The target was bacteriophage HK97-gp10, a tail component from an uncultured Caudovirales phage.

Target sequence: MSAVVEKKKAFTKNQCHNIYVEAYEAGMKAGNEVGVPKFVVGDAIGLSNEIDYTKPTFIMDGLCGFAWVNIKPARGAFVNYLKSRQVGSNGYYGGFEIWVREFGQSVDRKTAFARAFADVLNKYGINASVGSRLD

Starting minibinder: QEPLITVRVRARNGAVFDVPIPERLRGDPRLFINRLLVANIKVMAAAGAPEEDWGIFTFELDGRRFVVRPQ

Predicted starting complex, target first:
Amino acid sequence: MSAVVEKKKAFTKNQCHNIYVEAYEAGMKAGNEVGVPKFVVGDAIGLSNEIDYTKPTFIMDGLCGFAWVNIKPARGAFVNYLKSRQVGSNGYYGGFEIWVREFGQSVDRKTAFARAFADVLNKYGINASVGSRLD
Amino acid sequence: QEPLITVRVRARNGAVFDVPIPERLRGDPRLFINRLLVANIKVMAAAGAPEEDWGIFTFELDGRRFVVRPQ
């Protein structure tokens, strides 16, 4: 009887770099392409619910919030690579967290980035989930 | 705890409620409106209002009335 147990090889630093670039590019593409709800804010005309367009308006380009990718466990070649590049940090409740800094305050775009980034990581067997929170 | 102001919101369905907002957000219009939007969405969703109405409301600030609606 022969049992063959193959240990999964750790990613090299070059492989981690390539995974990161692919994930980052996927994240940026998704963040740029996602549709966001837009709201206009303006002075009301008297007691009506109509906007006075003779006065300045403010366009609210989506809702504000935060998004992050959580890698569990917070160890291994890819996490060590991220640490060496000063990307992310250990999460208070476990895992290794990469908070999306791109896209200003846009929760919609940040969440789209995080989802696409995490999808690439999971494709390579790196266990990644997405968190998101309104501000 | 930072100082709060109270902003009165009138929802599309007629509900009227007050939203406490940190005074410092007077200088951050995007986050200011975001707090009102989130509050209105919660109230409207809890009332079972159609989603198309959740981003529609008015509020008062400094004696002026403002309208918020989807573009």
């Amino acid at each position: 009887m022969s049992a063959v147990v193959e240990k999964k090889k750790a990613f090299t630093k070059n492989q981690c770099h390539n995974i990161y670039v692919e994930a980052y590019e996927a994240g940026m593409k998704a963040g740029n392409e996602v549709g966001v709800p837009k709201f206009v804010v303006g002075d009301a005309i008297g007691l009506s619910n109509e906007i006075d367009y003779t006065k300045p308006t403010f366009i609210m380009d989506g809702l504000c919030g935060f998004a992050w990718v959580n890698i569990k466990p917070a160890r291994g070649a890819f996490v060590n690579y991220l640490k060496s590049r000063q990307v992310g940090s250990n999460g208070y409740y476990g895992g290794f967290e990469i908070w999306v800094r791109e896209f200003g305050q846009s929760v919609d775009r940040k969440t789209a980035f995080a989802r696409a980034f995490a999808d690439v990581l999971n494709k390579y067997g790196i266990n990644a989930s997405v968190g998101s929170r309104l501000d | 705890q930072e100082p709060l102001i109270t902003v009165r919101v009138r929802a599309r369905n007629g509900a009227v409620f007050d939203v406490p907002i940190p005074e410092r957000l007077r200088g951050d219009p995007r986050l200011f409106i975001n707090r009102l939007l989130v509050a209105n969405i919660k109230v409207m969703a809890a009332a079972g209002a159609p989603e198309e109405d959740w981003g529609i409301f008015t509020f008062e600030l400094d004696g002026r009335r403002f309208v918020v609606r989807p573009q």

All structures and binding effects were computed predictions, not measurements.

## Step 1: L31K, N34R, T58M

Binder Leu31 touched target Asp135, while binder Thr58 grazed target Asn49. Binder Asn34 lay against target Met60 and Cys64 and hydrogen-bonded to the backbones of Cys64 and Asp135.

Carrying these changes, the binder was predicted to bind worse than the starting design, which remained the baseline. Its Met58 reached target Leu47 and Ser48, but its Lys31 had no stable partner and its Arg34 lost both hydrogen bonds, a plausible cause.

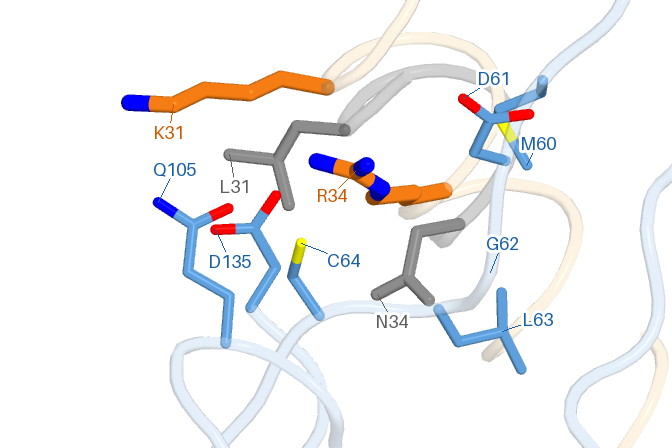
N34R and L31K near target Met60, Cys64 and Asp135, with old side chains gray, new ones orange and target residues blue. The close-ups each come from a single predicted structure, whose polar contacts are dashed; the description keeps to bonds found in a majority of the models.

## Step 2: R35E, R64E

Binder Arg35 and Arg64 formed salt bridges with target Asp135 and Asp43, respectively.

The variant showed roughly equal predicted affinity and was not kept. Both bridges disappeared, and binder Glu64 sat near the like-charged target Asp43, suggesting that neither bridge was essential here.

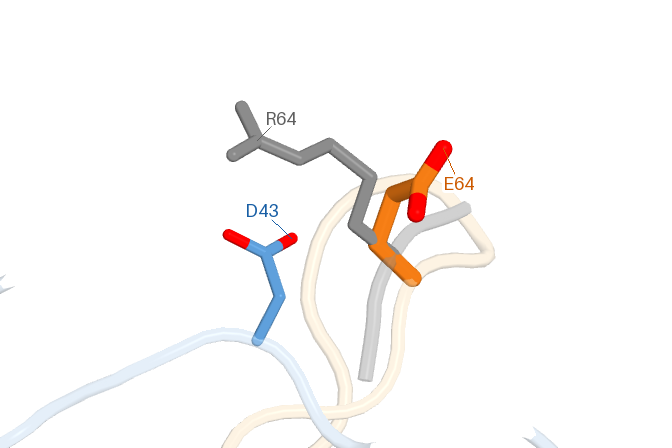
R64E beside target Asp43.

## Step 3: R30S, G55N

Binder Arg30 rested on target Met60 and Cys64 and hydrogen-bonded to the target backbone at Asp61 and Gly62. Binder Gly55 skimmed target Phe39.

These changes were expected to leave the complex about as strong, so the baseline stood. Binder Ser30 made only glancing contacts, but binder Asn55 met target Phe39 and binder Asp28 hydrogen-bonded to target Gln105, perhaps compensating.

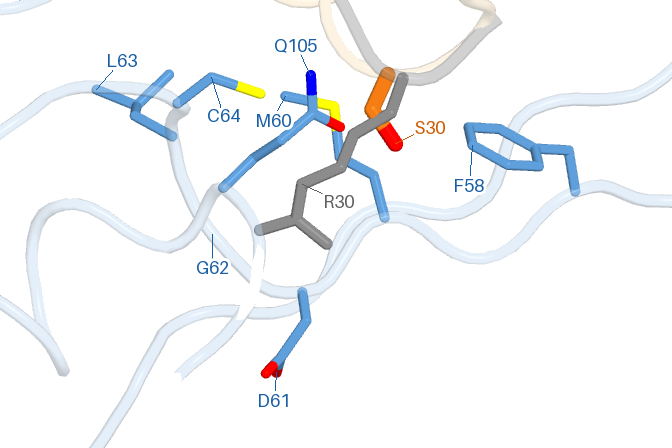
R30S near target Met60, Asp61, Gly62 and Cys64.

## Step 4: R30K, R65Q

Binder Arg30 lay on target Met60 and Cys64. Binder Arg65 paired backbones with target Ala44, touched Ala44 and Leu47, and hydrogen-bonded to Gly46, Ser48 and Asn49 in that target loop.

The changes probably left modelled binding about as tight, and were dropped. Binder Lys30 kept the packing, while binder Gln65 retained only the backbone pairing and the target Leu47 contact. The arginines' side-chain hydrogen bonds seemed dispensable.

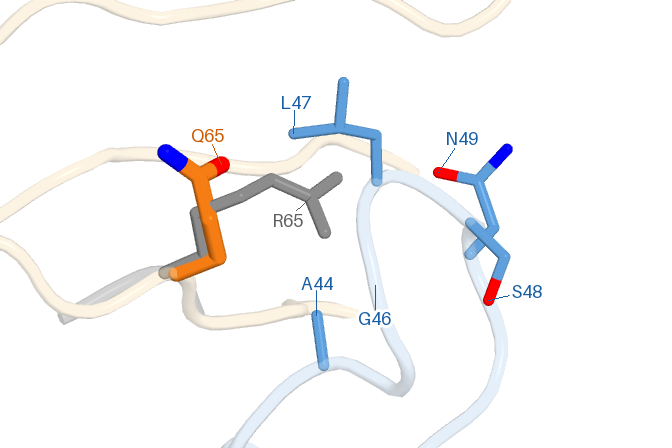
R65Q beside target Ala44, Leu47 and Asn49.

## Step 5: D28I, Q71R

Binder Asp28 had no lasting contact. Binder Gln71 leaned on target Lys38 and paired with its backbone.

The mutant was classed as neutral for predicted affinity and set aside. Binder Ile28 stayed free, and binder Arg71 added a contact with target Ile59. The backbone pairing survived, which may explain the tolerance.

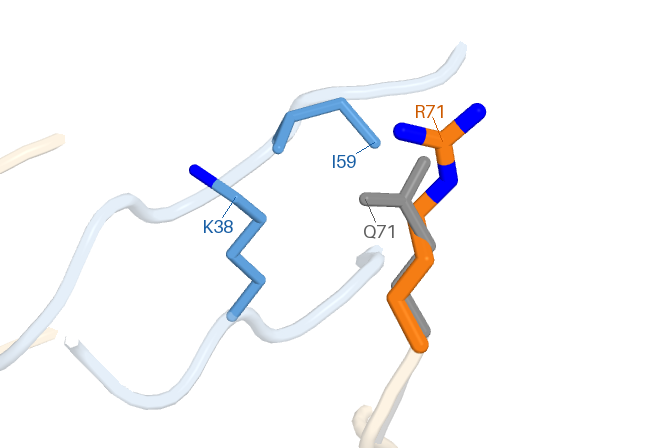
Q71R beside target Lys38 and Ile59.

## Step 6: L31R, N34R, L37I

Binder Leu31 touched target Asp135, and binder Asn34 bonded to the target backbone at Cys64 and Asp135. Binder Leu37 sat among target Phe39, Met60 and Leu63.

Against the baseline, the variant's computed binding was judged worse, and it was dropped. Binder Ile37 kept the same hydrophobic partners. As in step 1, however, binder position 31 disengaged and Arg34 lacked the backbone bonds, making these the likelier causes.

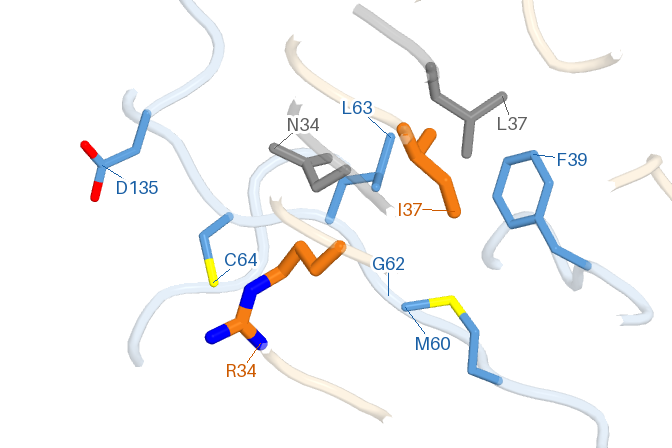
N34R and L37I near target Phe39, Met60, Leu63 and Cys64.

## Step 7: R30S, L31V, I33V

On the binder's second helix, Arg30 covered target Met60 and Cys64, Leu31 met target Asp135, and Ile33 contacted target Val41, Phe58 and Met60.

With these changes, the binder improved in predicted binding and became the baseline. Both valines kept their predecessors' partners, binder Ser30 hydrogen-bonded to target Gln105, and binder Arg35 and Val38 gained packing against target Asp135 and Leu63, respectively. Smaller side chains may have let the helix settle better, though no single change could be credited.

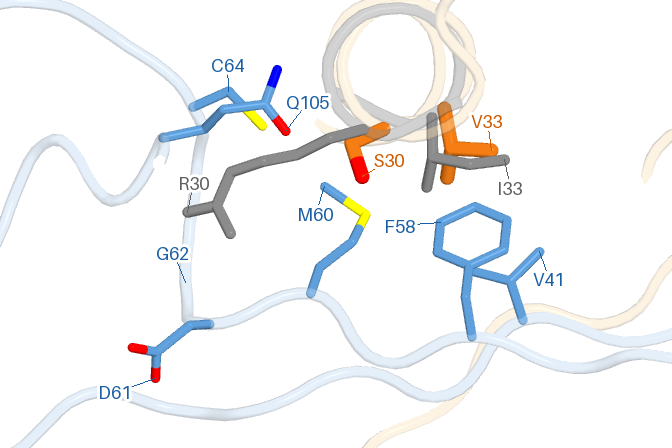
R30S and I33V near target Val41, Phe58, Met60 and Gln105.

## Step 8: N34P, R64Q

Binder Asn34 now touched target Met60, Leu63 and Cys64, with both backbone bonds intact. Binder Arg64 bridged to target Asp43.

The variant suffered a large predicted affinity loss and was discarded. Binder Pro34 kept only target Met60, the salt bridge vanished, and binder Val31 and Arg35 lost contacts with target Asp135. Proline cannot donate hydrogen bonds and may also have distorted the helix.

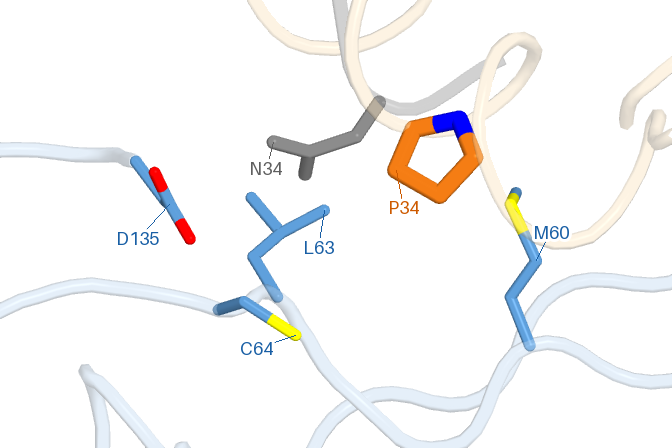
N34P near target Met60, Leu63, Cys64 and Asp135.

## Step 9: R35L, L37F

Binder Arg35 held target Asp135 through packing, a hydrogen bond and a salt bridge. Binder Leu37 touched target Phe39 and Leu63.

The pair was expected to weaken the complex and was not adopted. Binder Leu35 only brushed target Asp135, and binder Phe37 gained target Met60 as binder Asn34 lost it. The bulky ring may have shifted its neighbors.

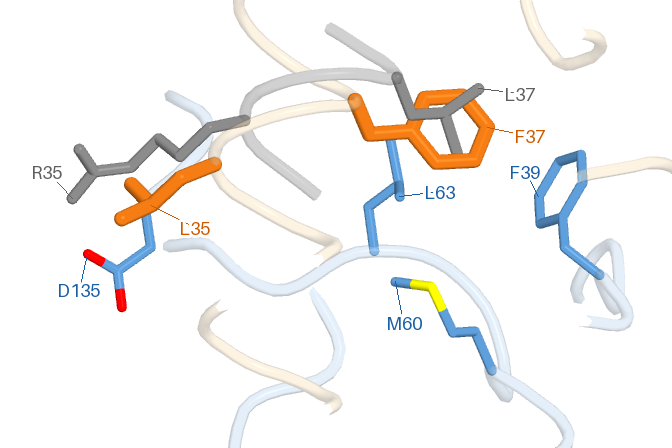
L37F and R35L near target Phe39, Met60, Leu63 and Asp135.

## Step 10: D28E, N34K, R65M

Binder Asp28 grazed target Gln105, binder Asn34 bonded to target Cys64 and Asp135, and binder Arg65 engaged the target's Ala44–Asn49 loop.

These changes probably left the modelled binder holding far less tightly, so the baseline stood. Its Glu28 was unengaged, its Met65 lost the side-chain hydrogen bonds, and its Lys34 bonded to the target's Gly62 backbone instead. Contacts with target Asp135 thinned as in step 8, again suggesting binder position 34 as the cause.

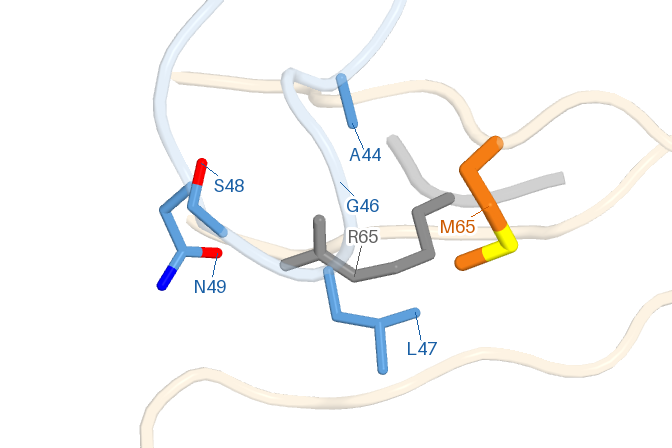
R65M beside target Ala44, Leu47 and Asn49.

## Step 11: N34D, R69N, Q71R

Binder Asn34 bonded to target Cys64 and Asp135, and binder Gln71 to target Lys38. Binder Arg69 paired backbones with target Val40, touched target Ile51 and hydrogen-bonded to target Tyr53.

The mutant was classed as strongly reducing predicted affinity and was dropped. Binder Asp34 lost both bonds, presumably because a carboxylate cannot donate them. Binder Asn69 kept only its backbone pairing, and binder Arg71 brought like charge near target Lys38, so each change could have contributed.

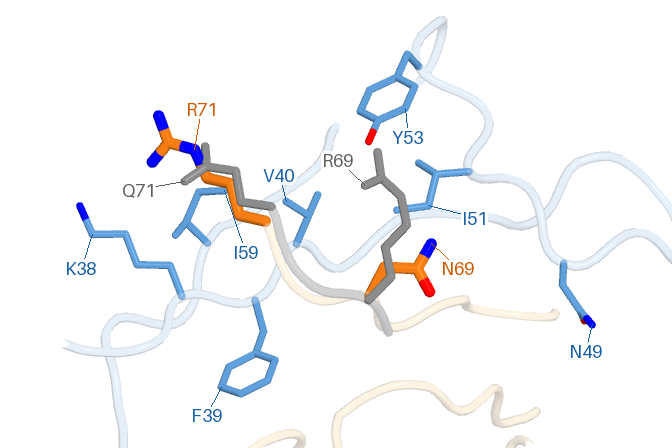
Q71R and R69N near target Lys38, Val40, Ile51 and Tyr53.

## Step 12: V33I, R64E, R65M

Binder Val33 touched target Val41, Phe58 and Met60. Binder Arg64 and Arg65 engaged target Asp43 and the following loop.

Compared with the baseline, computed binding was judged worse, and nothing was kept. Binder Ile33 lost target Phe58, binder Glu64 faced a like charge, and binder Met65 lacked side-chain hydrogen bonds. Similar losses had been tolerated earlier, so the contacts left the cause unclear.

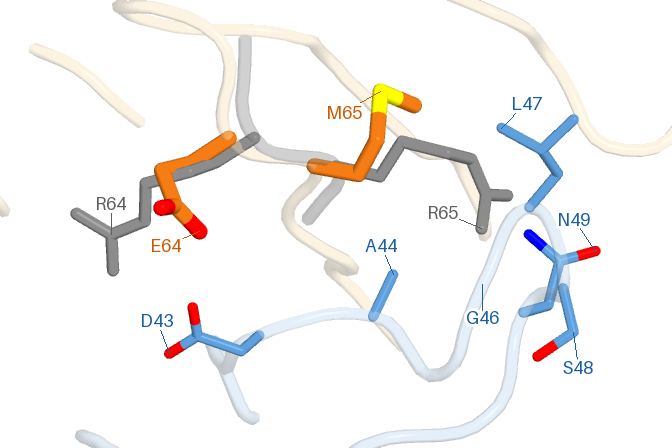
R65M and R64E near target Asp43, Ala44 and Leu47.

## Step 13: R35L, R65K, R69F

Binder Arg35 held target Asp135, binder Arg65 the target's Ala44–Asn49 loop, and binder Arg69 target Val40, Ile51 and Tyr53.

Carrying all three, the binder was greatly impaired in predicted binding and was discarded. Its Lys65 kept most loop contacts, but its Leu35 lost the salt bridge and its Phe69 the bond to target Tyr53. These polar losses may have added up, but did not clearly explain so large a drop.

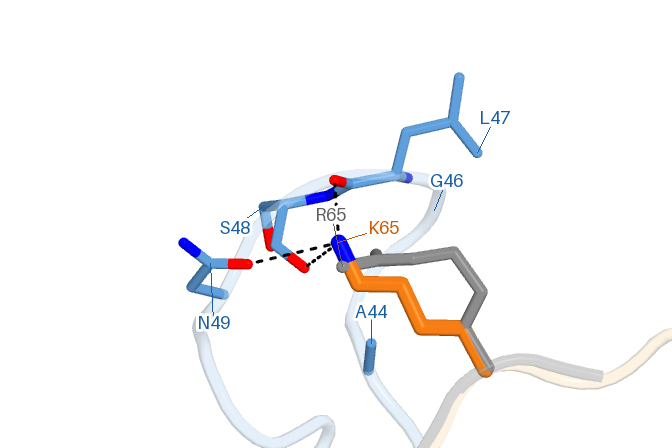
R65K beside target Ala44, Leu47, Ser48 and Asn49.

## Step 14: D28E, S30E, V31L

Binder Asp28 brushed target Gln105, to which binder Ser30 hydrogen-bonded. Binder Val31 touched target Asp135.

The variant came out near parity in predicted affinity, leaving the baseline in place. Binder Glu28 was free, while binder Glu30 and Leu31 both packed against target Cys64 and Gln105. Binder Arg35 lost some hold on target Asp135, possibly offsetting the new packing.

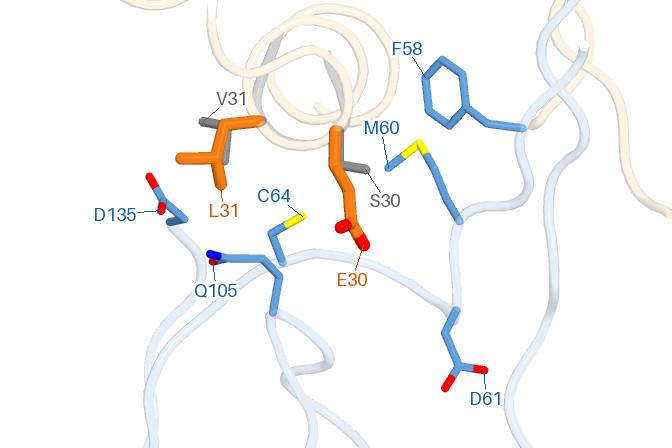
S30E and V31L near target Met60, Cys64, Gln105 and Asp135.

## Step 15: N34T, R65D

Binder Asn34 bonded to the target backbone at Cys64 and Asp135, while binder Arg65 lay along the target's Ala44–Asn49 loop.

The changes were expected to strengthen the complex, and both entered the baseline. Binder Thr34 touched target Leu63 and, unlike earlier replacements, kept the bond to target Cys64. Binder Asp65 retained only its backbone pairing, while binder Val31, Ile56 and Val68 gained target Cys64, Asn49 and Phe39, respectively. A compact hydrogen-bond donor plausibly suited position 34, although neither change was tested alone.

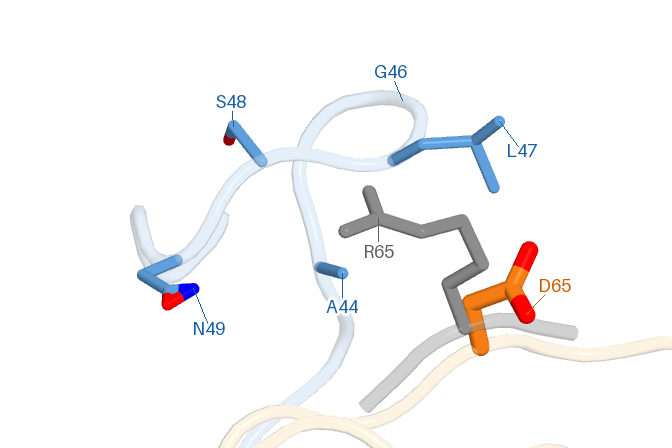
R65D beside target Ala44, Leu47 and Asn49.

## Step 16: D28Q, T58Y, V68E

Binder Asp28 now hydrogen-bonded to target Gln105, binder Thr58 skimmed target Ser48 and Asn49, and binder Val68 rested on target Phe39 and Val41.

The changes probably left modelled binding much weaker, and were not kept. Binder Gln28 lost the hydrogen bond, while binder Tyr58 bonded to the target backbone at Ser48 and Asn49. Binder Glu68 stayed against the same hydrophobic pair, where burying a charge was likely costly.

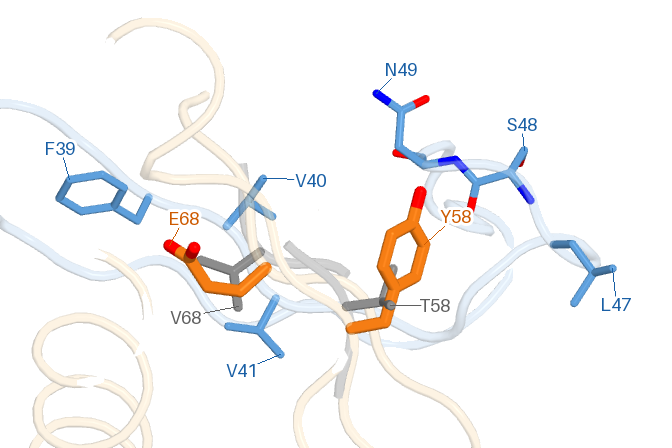
V68E and T58Y near target Phe39, Val41, Ser48 and Asn49.

## The resulting design

The best design, from step 15, carried R30S, L31V, I33V, N34T and R65D. It was predicted to bind far better than the start, with a confidently modelled interface.

Final sequence: QEPLITVRVRARNGAVFDVPIPERLRGDPSVFVTRLLVANIKVMAAAGAPEEDWGIFTFELDGRDFVVRPQ

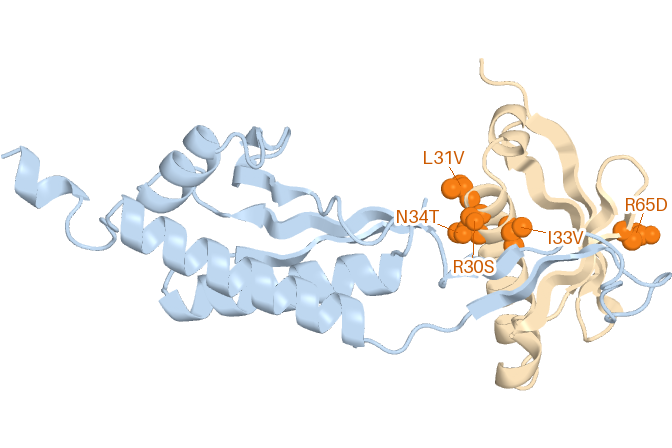
The final complex, with the target pale blue, the binder pale orange and side chains differing from the start as orange spheres.

The predictions favored a binder strand whose positions 65, 67, 69 and 71 paired backbones with target Ala44, Gly42, Val40 and Lys38. Binder position 65 accepted varied side chains, whereas both variants replacing Arg69 fared poorly, albeit alongside other changes. Modest hydrophobic side chains at binder positions 33, 37 and 68 suited the target's Phe39, Val41, Met60 and Leu63 patch.

On the binder helix, the predictions favored small residues at 30 and 31 together with Val33, and threonine or asparagine at 34 to bond with the target's Cys64 backbone. Arginine was the safer choice at 35, though its salt bridge was not always needed. As far as combined changes could show, the things to avoid were proline or charged residues at 34, leucine at 35, an aromatic ring at 37 and an acid at 68.